# Fitting a minibinder to a Spirochaetaceae protein

A tryptophan, with its broad aromatic ring, sits on a helix beside a strand bearing acidic side chains. This site belongs to our target, a nucleotidyltransferase domain-containing protein from a Spirochaetaceae bacterium.

Target sequence: MNWTAEDTREVAQRRLKKEAVRAAALEQRRSAAHEHAAKLAQEIGAADTTVRRIWGFGSVFDRRLRFREGSDIDLAVEGGSIVAWKMSQQSDWKIDWVELEEQDDSMLRSVQSAGVVLYER

Starting binder, 63 residues: SRRRRLRREIAELIEIHRRFVRSKIRKYAGSPPRRLRRVLRRAFRKFLRKLRELIRAFERAAA

Predicted complex (target, then binder):
């Protein structure tokens, strides 16, 4: 079987199309994660009156970071009790629940500078 | 009874911790062992913190 310039272009075009489909699927998943996180943050804030603020951070909310199919949803909380933590862990999504009072200043600054406020009391 | 409520709350904490640990073992199965160790160490510290909070709340209610 002889390769032609046309064969080479066809293979390249199929690869580009496949890559575009995968990228679109990842963006749809990222958008679904964002929507779920925003809804969950509102529900947690309503249920736990000690929550002052919930931030979304990480690859779901920061486009500079690489989002992958297995990516966690990163949520940070100011305040909160065991109620908020339990709710975060009952999600079908993988939630990385970060309690800001337990973190160093570097983490706090990172969340405050690049994060998105999802709930505020 | 208060003791029954405390037992139920502790059981719930244990179940949440167990599900989290199982999820992370699966996630990091192909990763270097030190990464999984670090993740599990953090998970256990958080579990202990939540357990202490629960026991303290129980003790305050009994006082």
């Amino acid at each position: 079987m002889n390769w032609t310039a046309e064969d080479t272009r066809e293979v390249a075009q199929r690869r580009l199309k496949k890559e575009a489909v995968r990228a679109a699927a990842l963006e749809q998943r990222r958008s679904a994660a964002h929507e779920h996180a925003a809804k969950l943050a509102q529900e947690i804030g309503a249920a736990d009156t000690t929550v002052r603020r919930i931030w979304g951070f990480g690859s779901v909310f920061d486009r500079r970071l690489r989002f992958r199919e297995g990516s966690d949803i990163d949520l940070a909380v100011e305040g909160g009790s065991i109620v908020a933590w339990k709710m975060s862990q009952q999600s079908d999504w993988k939630i990385d629940w970060v309690e800001l009072e337990e973190q160093d200043d570097s983490m706090l600054r990172s969340v405050q500078s690049a994060g998105v406020v999802l709930y505020e009391r | 009874s208060r003791r029954r409520r405390l037992r139920r709350e502790i059981a719930e904490l244990i179940e949440i911790h167990r599900r989290f640990v199982r999820s992370k073992i699966r996630k990091y199965a192909g990763s270097p062992p030190r990464r999984l160790r670090r993740v599990l160490r953090r998970a256990f510290r958080k579990f202990l913190r939540k357990l202490r909070e629960l026991i303290r709340a129980f003790e305050r209610a009994a006082a």

Every structure and outcome here is computed, and none is measured. Each mutant alters the baseline, the best binder so far. The first baseline is the starting design, which has no reliable pose on the target.

## Mutant 1

Q: True or false: E12W, K27L and K50L together lower predicted binding.

A: True. These mutations replace charges on both binder helices with hydrophobic groups. Neither design docks convincingly, so contacts cannot explain the drop. The baseline stays.

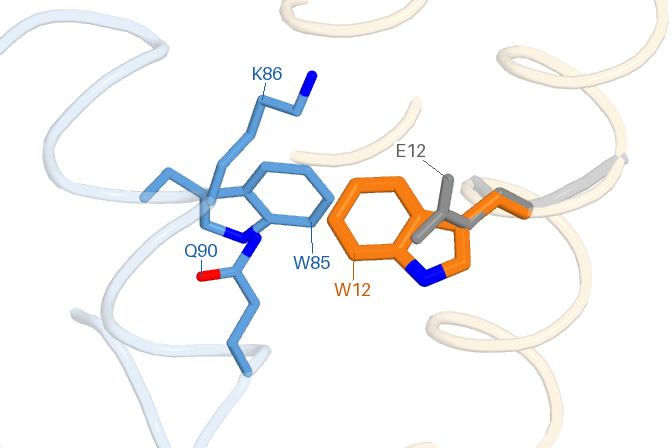
E12W near target W85, K86 and Q90, with the old binder laid onto the new pose (old side chain gray, new orange, target blue). Only one of the repeated predictions is pictured each time, with dashes for its possible hydrogen bonds; a bond that most other predictions lack is treated as absent in the text.

## Mutant 2

Q: Do R37A, V39A and K46L weaken or strengthen predicted binding?

A: They strengthen it greatly, and all are carried forward. A credible pose appears, with binder L46 in helix 2 resting against target W85 and E99. Neither alanine makes a lasting contact. Leucine plausibly suits the tryptophan ring, though this mutant cannot apportion the credit.

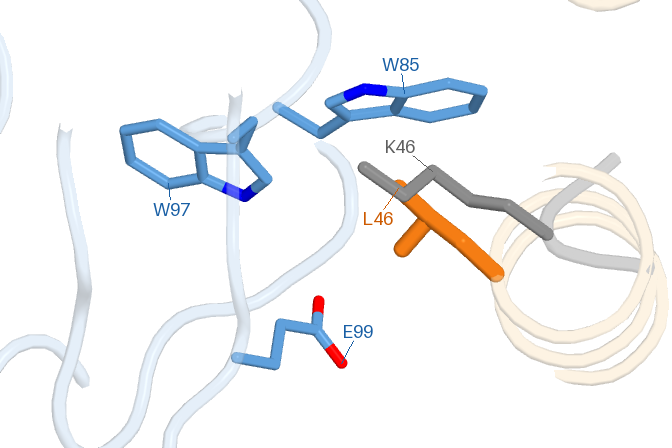
K46L with target W85, W97 and E99.

## Mutant 3

Q: Would L46P make the modelled binding better or worse?

A: Much worse, so leucine stays. The packing against target W85 and E99 gives way to an uncertain pose. Proline lacks a backbone NH and probably distorts helix 2 where it meets the target.

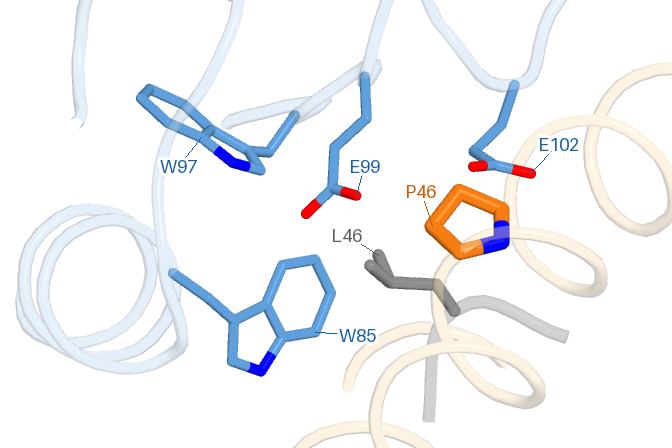
L46P with target W85, W97, E99 and E102.

## Mutant 4

Q: After E9Q, L46Y and K50I, does predicted binding go down?

A: Yes, steeply, and the mutant is dropped. In the baseline, binder E9 pairs with target K86, while binder K50 lies against target I82 and W85 and pairs with E99. The mutant has no dependable pose. Lost salt bridges or a bulky tyrosine beside target W85 could be responsible.

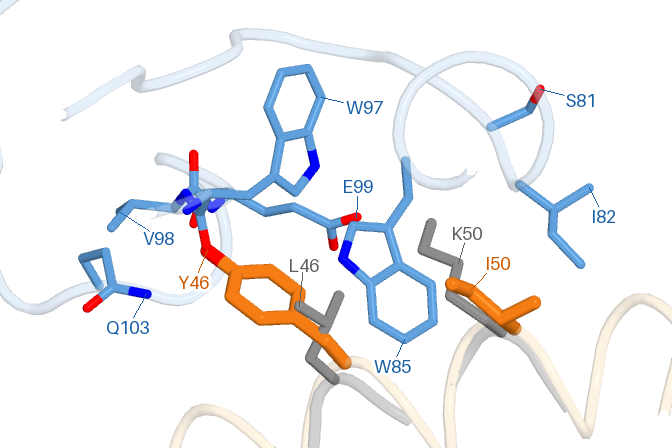
K50I and L46Y, laid onto the earlier pose, with target I82, W85 and E99.

## Mutant 5

Q: Is A57N a predicted improvement over the baseline?

A: Yes, and it becomes the new baseline. Neither residue at this helix 2 position keeps contact with the target, but nearby binder L54 now packs against target I82. The benefit seems indirect, perhaps a shift in how the helix sits.

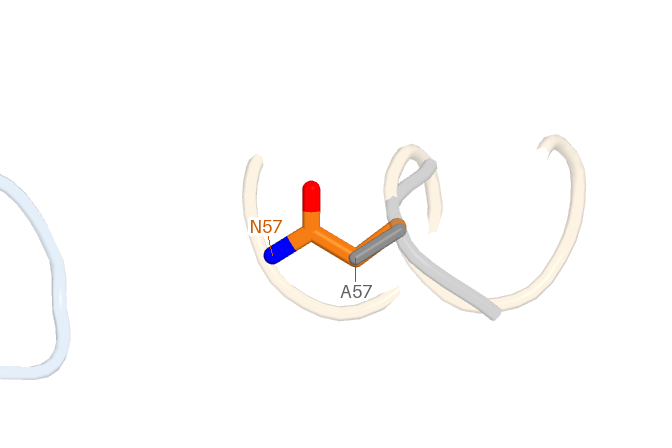
A57N, with no target residue near enough to draw.

## Mutant 6

Q: True or false: K24R, K27R and K50T reduce predicted binding.

A: True, by a wide margin, so the lysines stay. The pose changes. Binder position 24 trades target D96 for E99 and the W97 backbone, while position 27 leaves target D72 and D74 for D96. Binder T50 loses lysine's hold on target I82, W85 and E99. The new salt bridges apparently do not compensate.

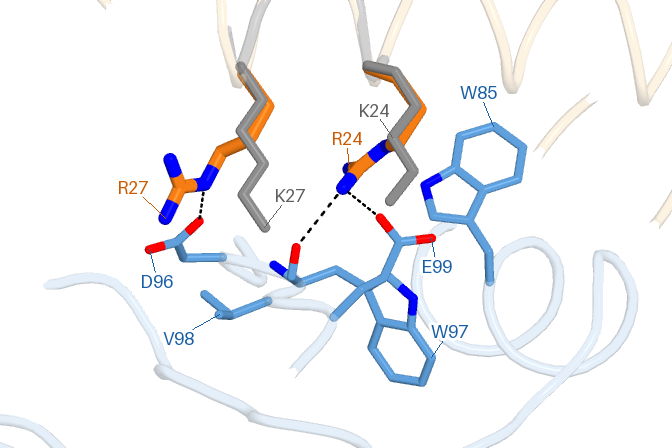
K27R and K24R near target D96, W97 and E99, with the old binder laid onto the new pose.

## Mutant 7

Q: Does S23Q weaken or strengthen computed binding?

A: Neither, and it is not kept. Serine in binder helix 1 only grazes the target's loop residue K94, whereas the longer glutamine packs against it. That extra contact seems worth little.

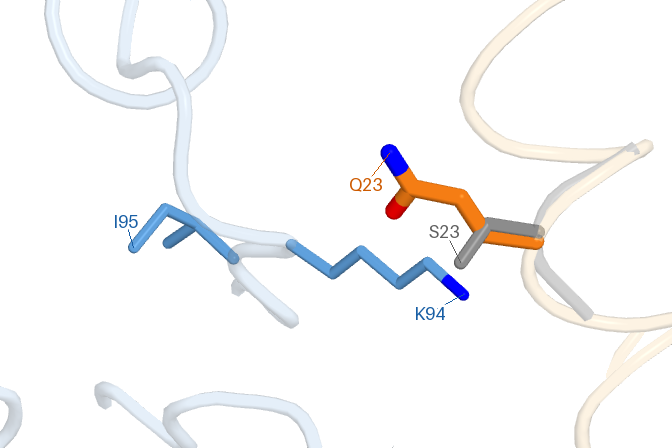
S23Q with target K94 and I95.

## Mutant 8

Q: Would R26E leave predicted binding better or worse?

A: About the same, so the baseline stands. Binder R26 puts a positive charge near target K94, and glutamate turns that repulsion into a salt bridge. Surrounding water may screen both interactions.

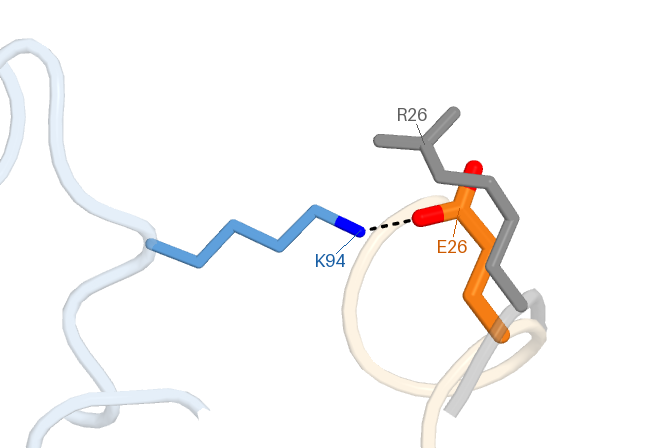
R26E with target K94.

## Mutant 9

Q: With E12R, E53R and L54G, does predicted binding fall?

A: Yes, sharply, and none is kept. Baseline E12 pairs with target K86, E53 lies against target S81 and I82 and hydrogen-bonds to the I82 backbone, and L54 also touches I82. The mutant has no trustworthy pose. Reversed charges and a helix-loosening glycine are all plausible causes.

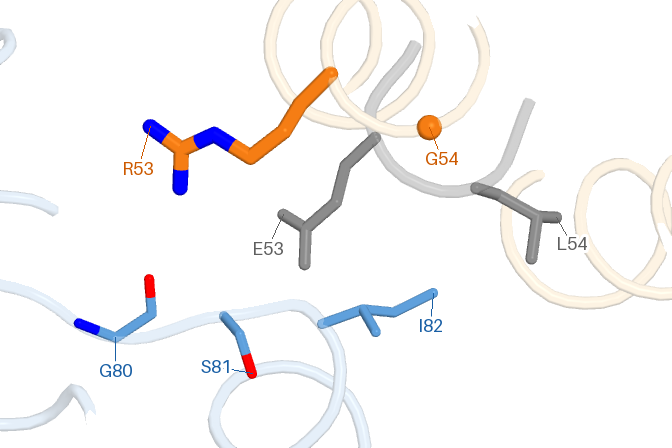
E53R and L54G with target G80, S81 and I82.

## Mutant 10

Q: Do E9H, F47Y and E53L improve on the baseline's predicted binding?

A: No, they are a large step backward and are discarded. Binder H9 gives up the salt bridge to target K86 and merely brushes I82. Binder position 47 skims target W85 either way. Binder L53 loses target S81 and I82, and its side chain cannot hydrogen-bond. Binder I16 shifts from target Q89 to I82, suggesting a wider rearrangement.

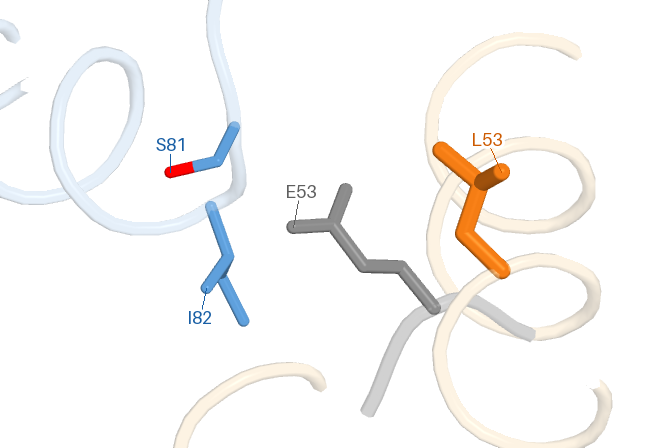
E53L with target S81 and I82.

## Mutant 11

Q: True or false: L13M, R19Y and L54Y weaken modelled binding.

A: True, considerably, and the baseline stays. Binder position 13 still packs against target I82 and W85, and position 54 against I82. Position 19 swaps a glancing contact with target Q89 for one with K94. These contacts do not explain the loss.

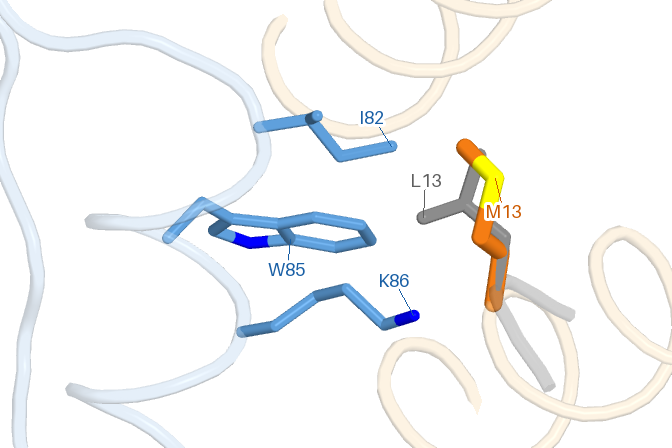
L13M with target I82, W85 and K86.

## Mutant 12

Q: Do A39V, L46K and N57A strengthen or weaken predicted binding?

A: They weaken it greatly and are dropped. Binder positions 39 and 57 had no stable contacts, but L46 lay against target W85 and E99, and now no clear pose remains. This is the starting design plus R37A, so that mutation alone appears insufficient for docking.

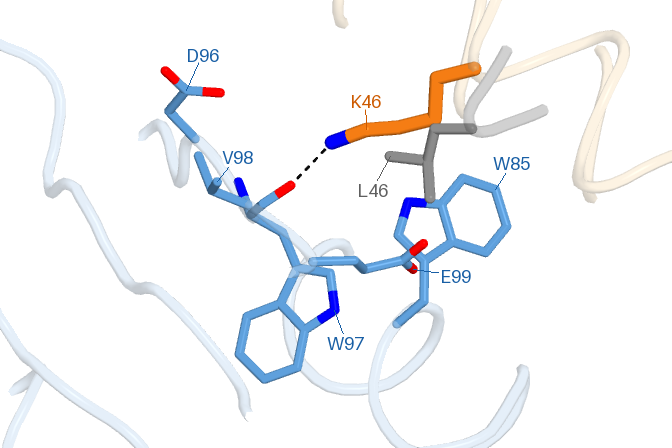
L46K with target W85, D96, W97 and E99.

## Mutant 13

Q: Would E12Q, R42E and E53I make computed binding better or worse?

A: Far worse, so none goes forward. Binder Q12 cannot keep the salt bridge to target K86, E42 loses arginine's hydrogen bond to target Q103, and I53 lets go of target S81 and I82. Binder K50 and L54 also leave I82, suggesting that helix 2 slips.

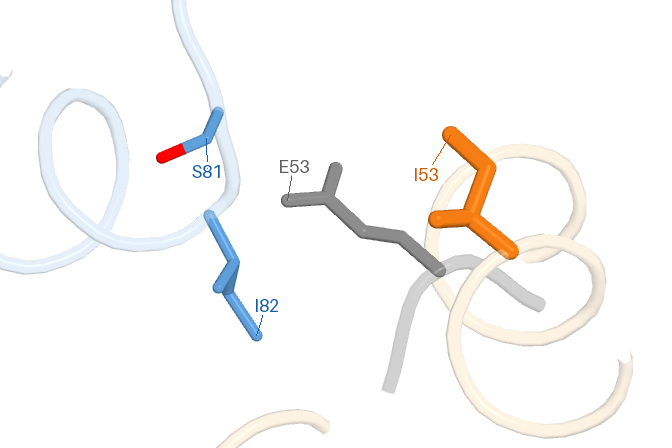
E53I with target S81 and I82.

## Mutant 14

Q: After K27R, E53S and F58D, does predicted binding decline?

A: Yes, markedly, and the baseline is unchanged. Binder R27 keeps target D72 and D74 and adds a salt bridge to D96. Binder position 58 has no lasting contact either way. The short S53 loses target S81 and I82, and binder L54 also leaves I82. Those losses may outweigh the added pairing.

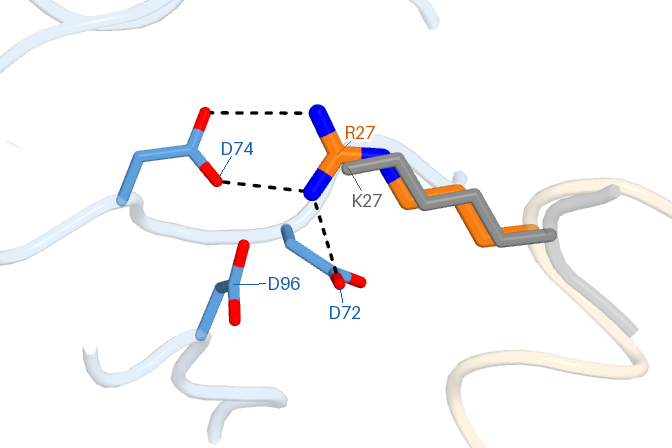
K27R with target D72, D74 and D96.

## Mutant 15

Q: Are F20T, R26E and L46F a predicted improvement?

A: No, they are a major setback and are not kept. Binder F20 packed against target Q89 and D96, whereas threonine only brushes Q89. Binder E26 pairs with target K94. Binder F46 adds target W97 to W85 and E99, but binder L13, I16 and K27 all lose packing. The larger ring may displace helix 1, although F20T could also contribute.

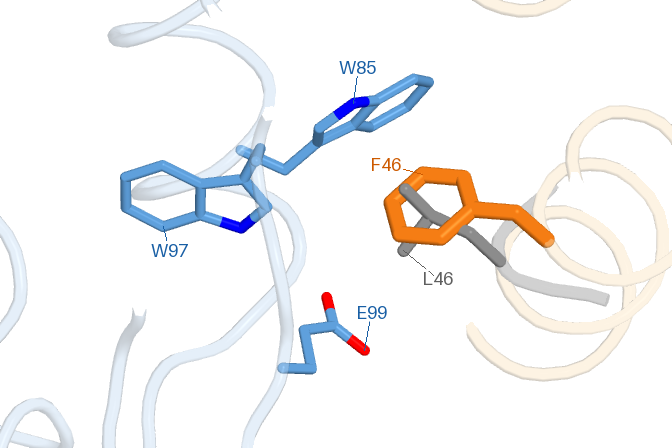
L46F with target W85, W97 and E99.

## Mutant 16

Q: True or false: L46M lowers predicted binding.

A: True, so leucine remains. Methionine meets the same target residues, W85 and E99, while binder K27 stops packing against target D72. Leucine's branched, less flexible shape may fit better.

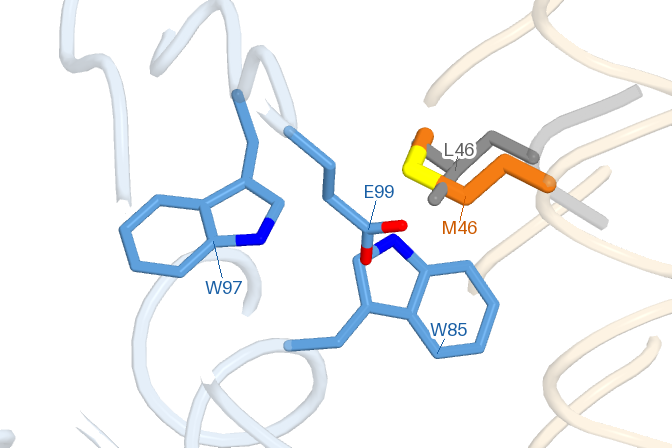
L46M with target W85, W97 and E99.

## Mutant 17

Q: Do L13I, F20T and R26E weaken or strengthen predicted binding?

A: They strengthen it, and all are kept. Binder I13 retains target W85 but leaves I82. Binder T20 gives up packing against target Q89 and D96, and E26 only grazes target K94. Binder K24 gains a salt bridge to target D72, while K27 loses its pairing with D74. The contacts do not clearly explain the gain. Mutant 15 shares F20T and R26E, so the contrast points to L46F hurting, L13I helping, or both.

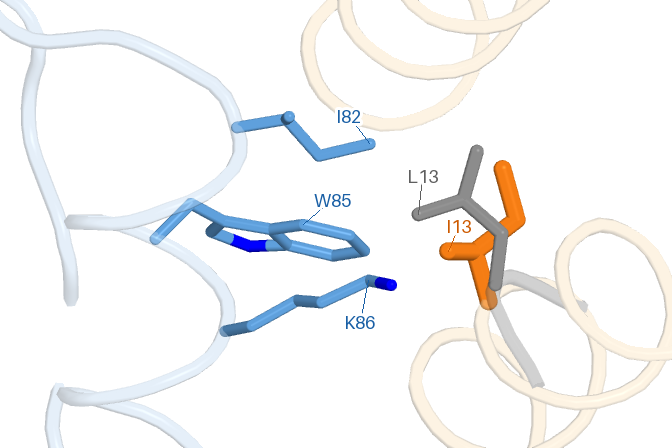
L13I with target I82, W85 and K86.

## What the target wants

Mutant 17 is the best design overall, with a confidently modelled interface and far better predicted binding than the start. It carries L13I, F20T, R26E, R37A, V39A, K46L and A57N.

Final binder: SRRRRLRREIAEIIEIHRRTVRSKIEKYAGSPPRRLARALRRAFRLFLRKLRELIRNFERAAA

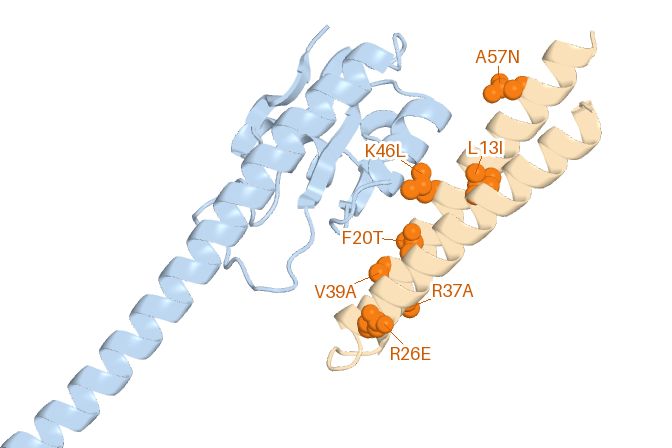
The final complex, with the target pale blue, the binder pale orange and side chains that differ from the start as orange spheres.

The predictions favor medium-sized aliphatic side chains around target W85, supplied by binder I13, I16 and L46. Position 46 has the clearest evidence, since methionine and proline each do worse than leucine as single mutations. Binder L54 covers target I82, and K50 packs against both I82 and W85 while pairing with E99.

Around this core, the models favor complementary charges. Binder E12 pairs with target K86, and binder K24, K27, R42 and R49 meet the acidic patch of target D72, D96 and E99. Binder E53 hydrogen-bonds to the target I82 backbone, and N57 seems to help indirectly.

The predictions argue against replacing L46, K50 or E53, though the latter two are only changed alongside other mutations. They show little reward for courting target K94, and an added contact alone is no guarantee of better predicted binding.